The starting design was an 81-residue minibinder against a DUF2541 domain-containing protein from an unclassified Massilia.

Target: MTRLFKFVSLSVFLVSTCCVAESAERAALLGEWKCGPYTMAGPELTITVEQTSNYSNDSKFWAIAEVDIRLTNGKVIKTRNRASGNWSLKNRIIEIHYDNVEFLSSGDPSLTVAMGQAALDAQQKKRNWARFKVLELGKRFVSVPLEVINKAAEVEVICIRP

Starting binder: NDEDDAEIDEIYEKYQFDPGALMIKILMRALRHLPKIETEEDKREFLRKLIEKEFDDDEVDEETMQGIIDPLLTIYRIDKQ

The binder's first helix and following loop lay against target strands bearing Tyr38, Met40 and Pro145. Its second helix reached target Glu44, Leu45 and Ile47, while its fourth ran from the target helix carrying Met115 and Ala122 to the region around target Leu71 and Asn73. All structures and binding effects here were computed from modelled interfaces, not measured. Each step was compared with the parent sequence, the best design up to that point.

## Step 1: M23D/L31I

Binder Met23 rested on target Ala122 and Gln123, and binder Leu31 on target Glu44 and Leu45. Against the parent sequence, the variant was predicted to bind more weakly. Asp23 formed a salt bridge with target Lys126, while Ile31 kept only Glu44. The new charge pair probably could not repay the lost packing.

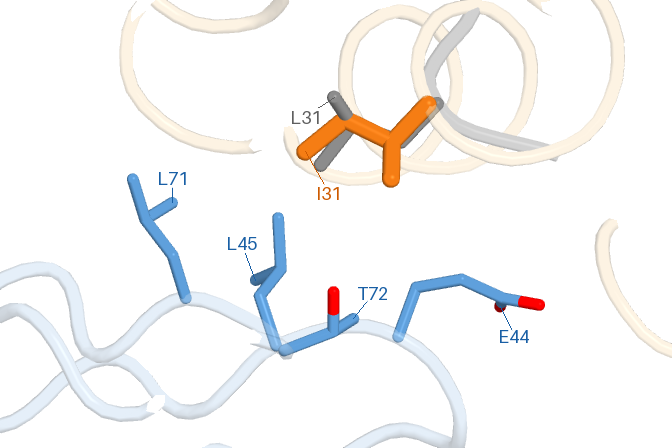
L31I beside target Glu44, Leu45, Leu71 and Thr72, with the old side chain gray, the new one orange and target residues blue. Throughout, dashed lines are the polar contacts of just the one model drawn; the text follows the consensus of the predictions, so the two can differ.

## Step 2: T64W/P71I

Binder Thr64 touched target Ala122 and hydrogen-bonded to Lys125; binder Pro71 grazed target Leu111, Met115 and Ala119. The prediction was essentially no change in binding. Trp64 lay against Ala122 and Lys125, and Ile71 against Met115 and Ala119. Losing the hydrogen bond, and binder Asp58's salt bridge to target Lys126, may have offset this packing.

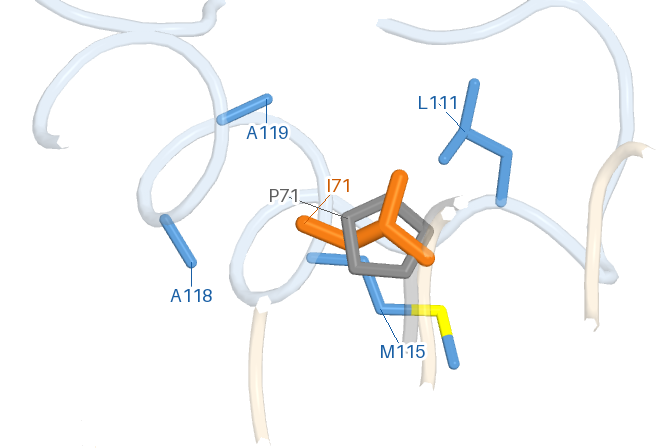
P71I with target Leu111, Met115, Ala118 and Ala119.

## Step 3: I8E/L22K

Binder Ile8 brushed target Glu44, and binder Leu22 leaned on target Lys126. With these substitutions, the target was expected to find the binder a looser partner. Neither new residue made a steady contact. Each put a charge near a like charge on the target, so repulsion was a plausible cause.

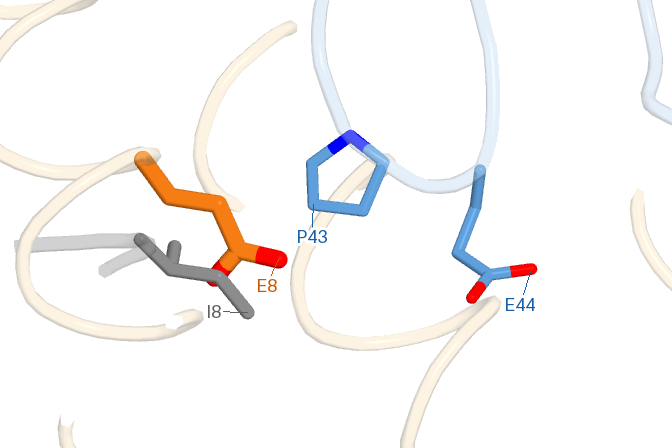
I8E with target Pro43 and Glu44.

## Step 4: Y15N/L27F

Binder Tyr15 covered target Thr39, Met40 and Val155 and hydrogen-bonded to the Thr39 backbone; binder Leu27 sat on target Leu45. The pair reduced predicted binding. Asn15 retained only Met40, and Phe27 scarcely reached Leu45. Asparagine was probably too small to replace the ring, and phenylalanine may have been the wrong shape.

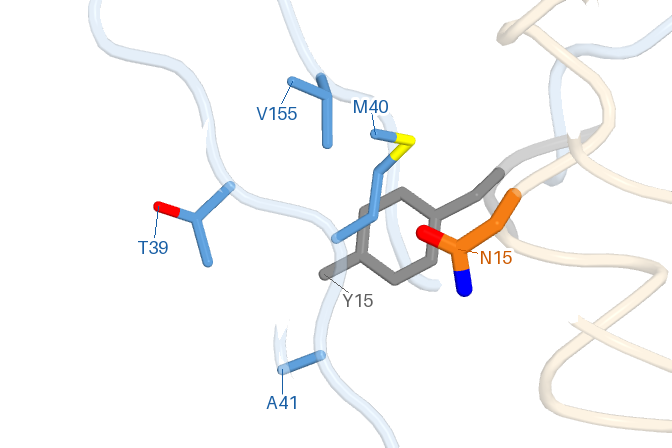
Y15N with target Thr39, Met40, Ala41 and Val155.

## Step 5: E13Q/K14Y

Binder Glu13 and Lys14 made only glancing contact with target Lys151 and Ala153, respectively. The variant's modelled hold was neither firmer nor looser. Gln13 stayed peripheral, but Tyr14 lay along target Ala153, Glu154 and Val155 and made backbone-directed hydrogen bonds. Binder Phe17 and Asp18 lost their contacts with target Tyr38, possibly cancelling the gain.

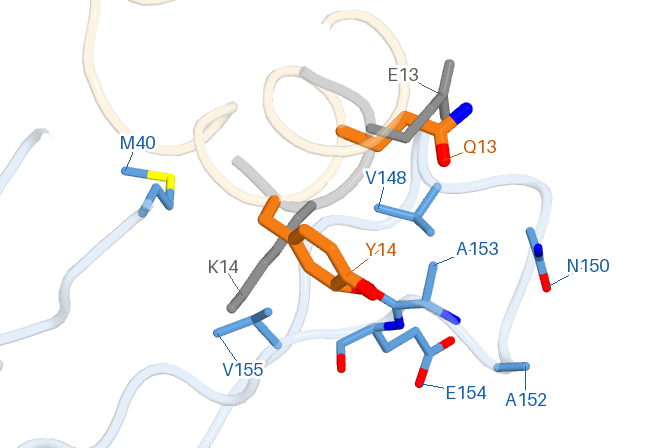
K14Y and E13Q near target Met40, Val148, Asn150 and Ala152 to Val155, with the old binder laid onto the new pose.

## Step 6: D79I/K80Y

Binder Asp79 touched target Leu71, hydrogen-bonded to Thr72 and bonded through its backbone to Asn73, which binder Lys80 skimmed. The variant was computed to bind more weakly than the parent sequence. Ile79 kept Leu71 but neither hydrogen bond, and Tyr80 found no stable contact. This target loop seemed to need a polar partner.

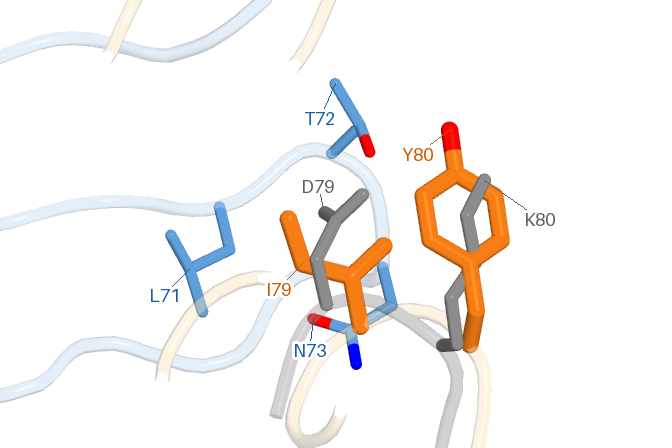
D79I and K80Y with target Leu71, Thr72 and Asn73.

## Step 7: R32N/I75Y

Binder Arg32 formed a salt bridge with target Glu44, and binder Ile75 met target Ile77. The prediction was a worse binder, in a different pose. Asn32 had no steady contact, and Tyr75 lay against target Ser110. Losing the charge pair or replacing a compact side chain with a bulky ring could each have unseated the binder.

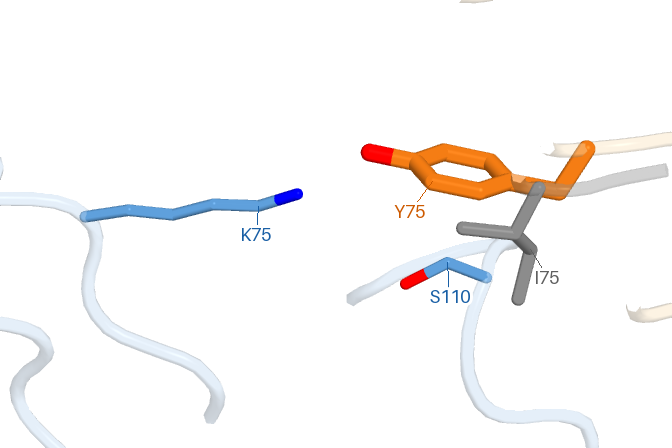
I75Y with target Lys75 and Ser110, the old binder superimposed on the new pose.

## Step 8: P19L/T64Q

Binder Pro19 made a backbone hydrogen bond to target Gln123, and binder Thr64 contacted target Ala122 and Lys125. The target was predicted to find this variant a tighter partner, and it became the parent sequence. Leu19 reached target Tyr98, while Gln64 only brushed Ala122 and Lys125. Hydrophobic contact from the leucine may have outweighed the lost hydrogen bonds, though neither substitution was tested alone.

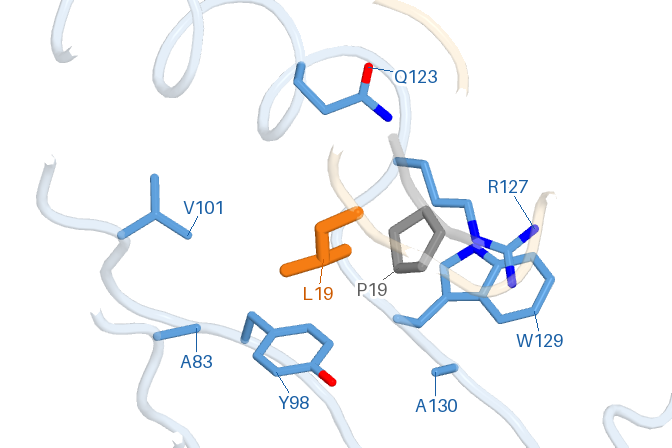
P19L among target Ala83, Tyr98, Val101, Gln123, Arg127, Trp129 and Ala130.

## Step 9: E54D/D79L

Binder Glu54 grazed target Lys126, and binder Asp79 held target Leu71, Thr72 and Asn73. The substitutions sharply reduced predicted binding. Asp54 remained marginal. Leu79 touched Leu71 and Asn73 and kept the backbone bond, but lost the hydrogen bond to Thr72. That loss, shared with step 6, was a likely contributor, although the contacts did not explain the size of the drop.

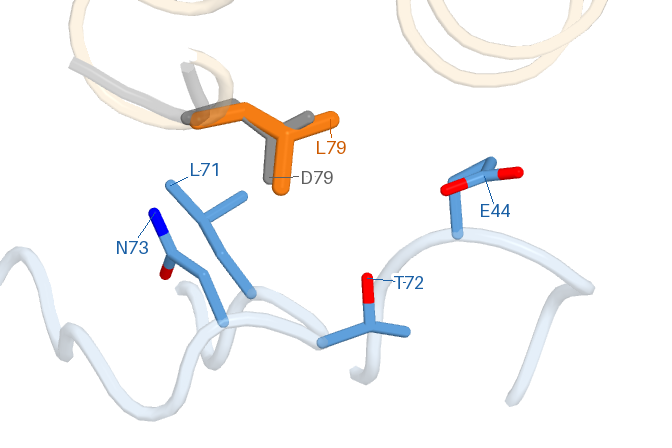
D79L with target Glu44, Leu71, Thr72 and Asn73.

## Step 10: D18E/G20M

Binder Asp18 lay against target Tyr38 and hydrogen-bonded to it; binder Gly20 made slight contact with target Gln123. The variant's computed hold was looser than the parent sequence's. Glu18 kept the bond but shifted its packing to target Met40 and Val49, and Met20 met target Ala119 and Leu120. The longer acid may have pushed its charge into nonpolar surroundings.

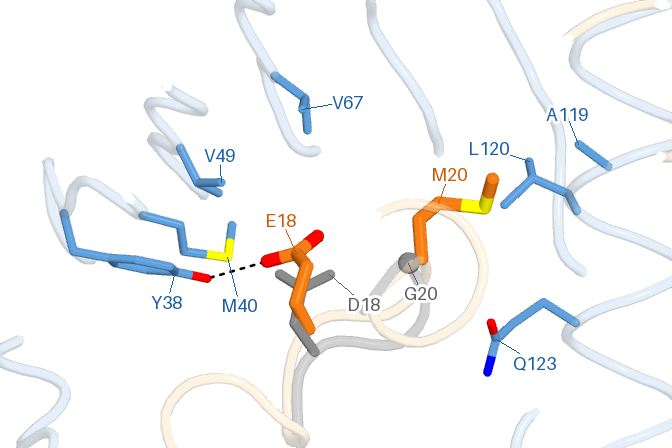
D18E and G20M with target Tyr38, Met40, Val49, Val67, Ala119, Leu120 and Gln123.

## Step 11: D18E/D70E

Binder Asp18 was paired with target Tyr38, and binder Asp70 skimmed target Met115. The variant was predicted to bind more weakly. Glu18 again kept its hydrogen bond and pressed on target Val49, Glu70 stayed marginal, and binder Leu19 lost target Tyr98. Together with step 10, this suggested that the shorter aspartate fitted position 18 better.

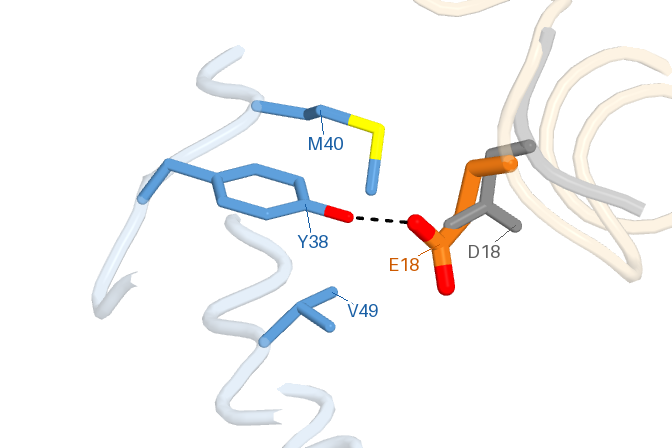
D18E with target Tyr38, Met40 and Val49.

## Step 12: E7Y/Q81L

Binder Glu7 rested on target Pro43, and binder Gln81 lightly touched target Asn73 and Lys75. The modelled result was a worse binder. Tyr7 kept Pro43 and added a hydrogen bond to the target Ala41 backbone, while Leu81 only grazed Asn73. These contacts offered no clear explanation.

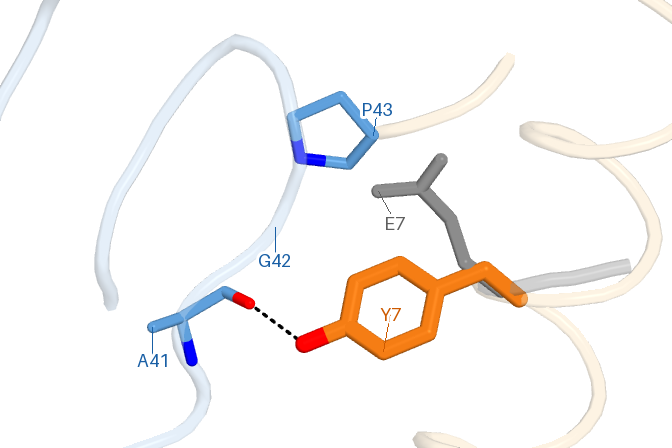
E7Y with target Ala41, Gly42 and Pro43.

## Step 13: K14I/I24E

Binder Lys14 lay on target Ala153 and Val155, and binder Ile24 on target Met40 and Ile47. The target was expected to find this variant a looser partner. Ile14 kept only Val155, and Glu24 only Ile47. Placing a carboxylate on a hydrophobic patch was probably costly, though the shorter reach at position 14 could also have mattered.

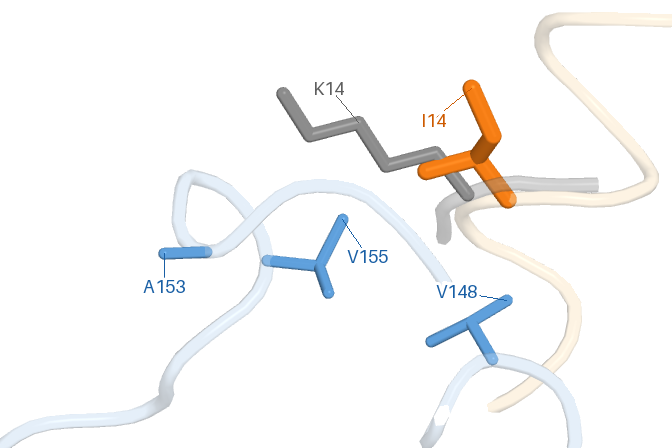
K14I with target Val148, Ala153 and Val155.

## Step 14: E13F/L31R

Binder Glu13 touched target Ala153, and binder Leu31 sat on target Glu44 and Leu45. Predicted binding fell steeply, and the pose shifted. Phe13 met target Asn150, Arg31 hydrogen-bonded to target Thr72, and binder Tyr15 lost its bond to target Thr39. As in step 1, position 31 left Leu45, suggesting that leucine's shape and nonpolar character suited that spot.

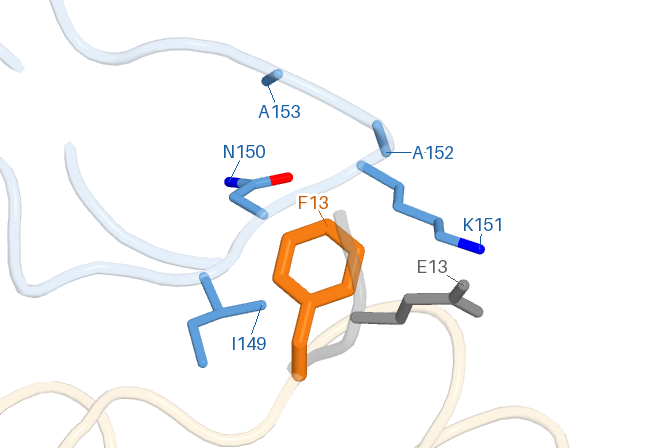
E13F beside target Ile149 to Ala153, with the old binder overlaid on the new pose.

## Step 15: D70E/P71L

Binder Asp70 brushed target Met115, and binder Pro71 rested against it. The variant's predicted hold was firmer, and it became the parent sequence. Glu70 now lay on Met115, and binder Leu71 spanned target Leu111 and Met115. Binder Phe55, Glu59 and Ile68 also gained contacts along that target helix. Leucine probably covered the nonpolar surface better and favored a regular binder helix, but its share was not isolated, and step 2 had removed the same proline without net gain.

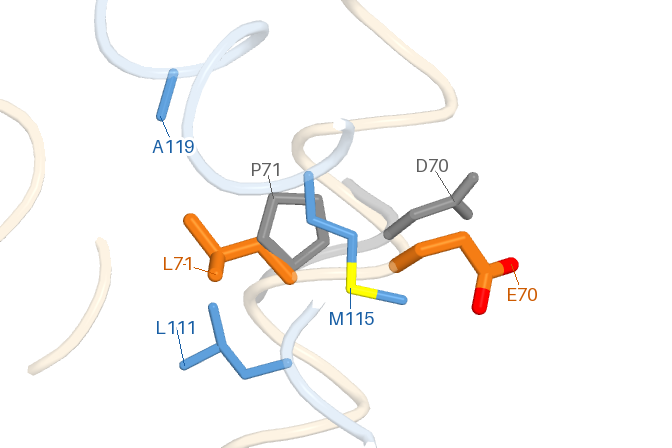
P71L and D70E with target Leu111, Met115 and Ala119.

## Step 16: I68Y/D79P

Binder Ile68 sat on target Ala118 and Ala119, and binder Asp79 held target Leu71, Thr72 and Asn73. The variant was computed to bind more weakly, in a shifted pose. Tyr68 moved to target Met115 and hydrogen-bonded to its backbone, while Pro79 lost both hydrogen bonds. The ring may have been too large for the alanine surface, and proline had no polar side chain to offer Thr72.

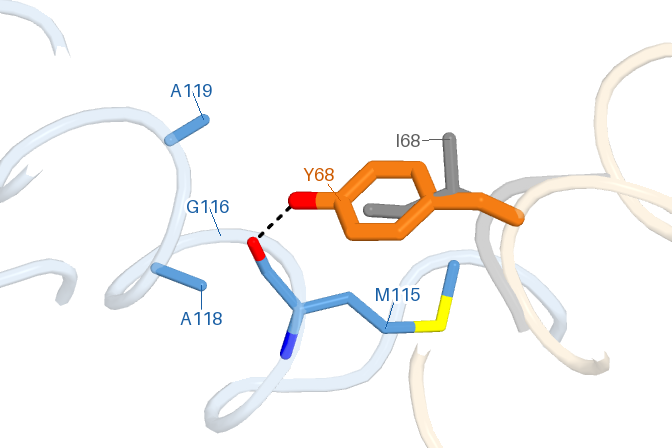
I68Y with target Met115, Gly116, Ala118 and Ala119, the old binder laid onto the new pose.

## Step 17: E70N/Q81M

Binder Glu70 lay on target Met115, and binder Gln81 hydrogen-bonded to target Lys75. Predicted binding was essentially unchanged, so the parent sequence was kept. Asn70 retained Met115, while Met81 only grazed target Asn73 and Lys75. Neither the charge at position 70 nor the terminal hydrogen bond appeared essential.

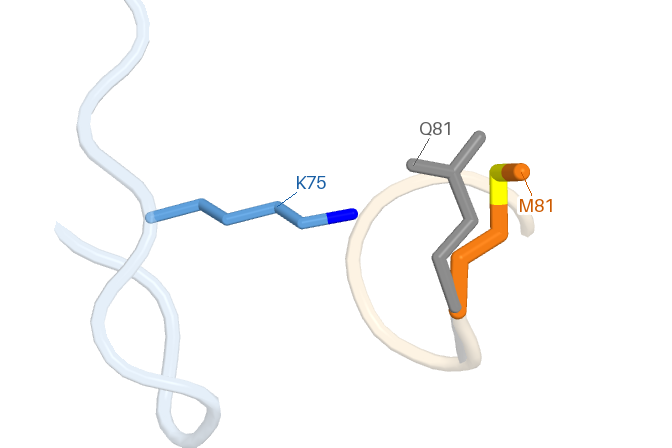
Q81M with target Lys75.

## The final design

The best design carried P19L/T64Q/D70E/P71L, from steps 8 and 15. It had a confidently modelled interface and was predicted to bind far better than the start, although binder Leu19 and Gln64 showed no steady target contact in the final model.

Final binder: NDEDDAEIDEIYEKYQFDLGALMIKILMRALRHLPKIETEEDKREFLRKLIEKEFDDDEVDEEQMQGIIELLLTIYRIDKQ

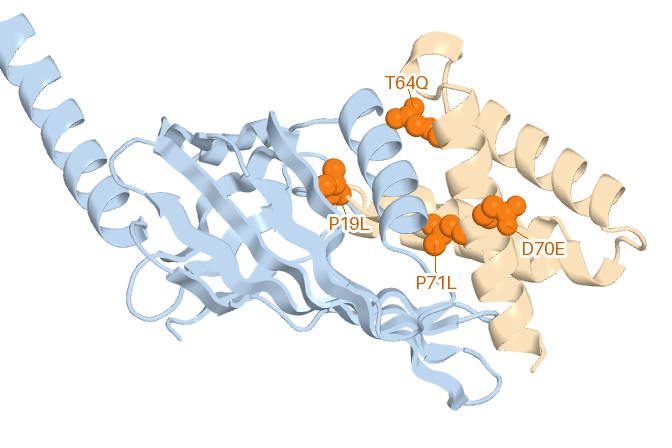
The final complex, with the target pale blue, the binder pale orange and the substituted side chains as orange spheres.

## What the target wanted

Because substitutions came in pairs, preferences at single positions were inferences. The predictions favored keeping aromatic binder Tyr15 and Phe17 around target Tyr38, and aliphatic binder Ile24, Leu27 and Leu31 over target Met40, Ile47 and Leu45. On the fourth helix, they favored aliphatic Ile68, Leu71 and Ile75 against target Ala118, Ala119, Met115, Leu111 and Ile77. The favored polar contacts were binder Asp18 to target Tyr38, binder Arg32 to target Glu44 and, most consistently, binder Asp79 to target Thr72 and Asn73.

Binder positions 14, 64, 70 and 81 showed some tolerance. The predictions argued against new charges on hydrophobic patches or beside like charges, aromatic rings at binder positions 27, 68 and 75, a longer acid at 18, and nonpolar residues at 79.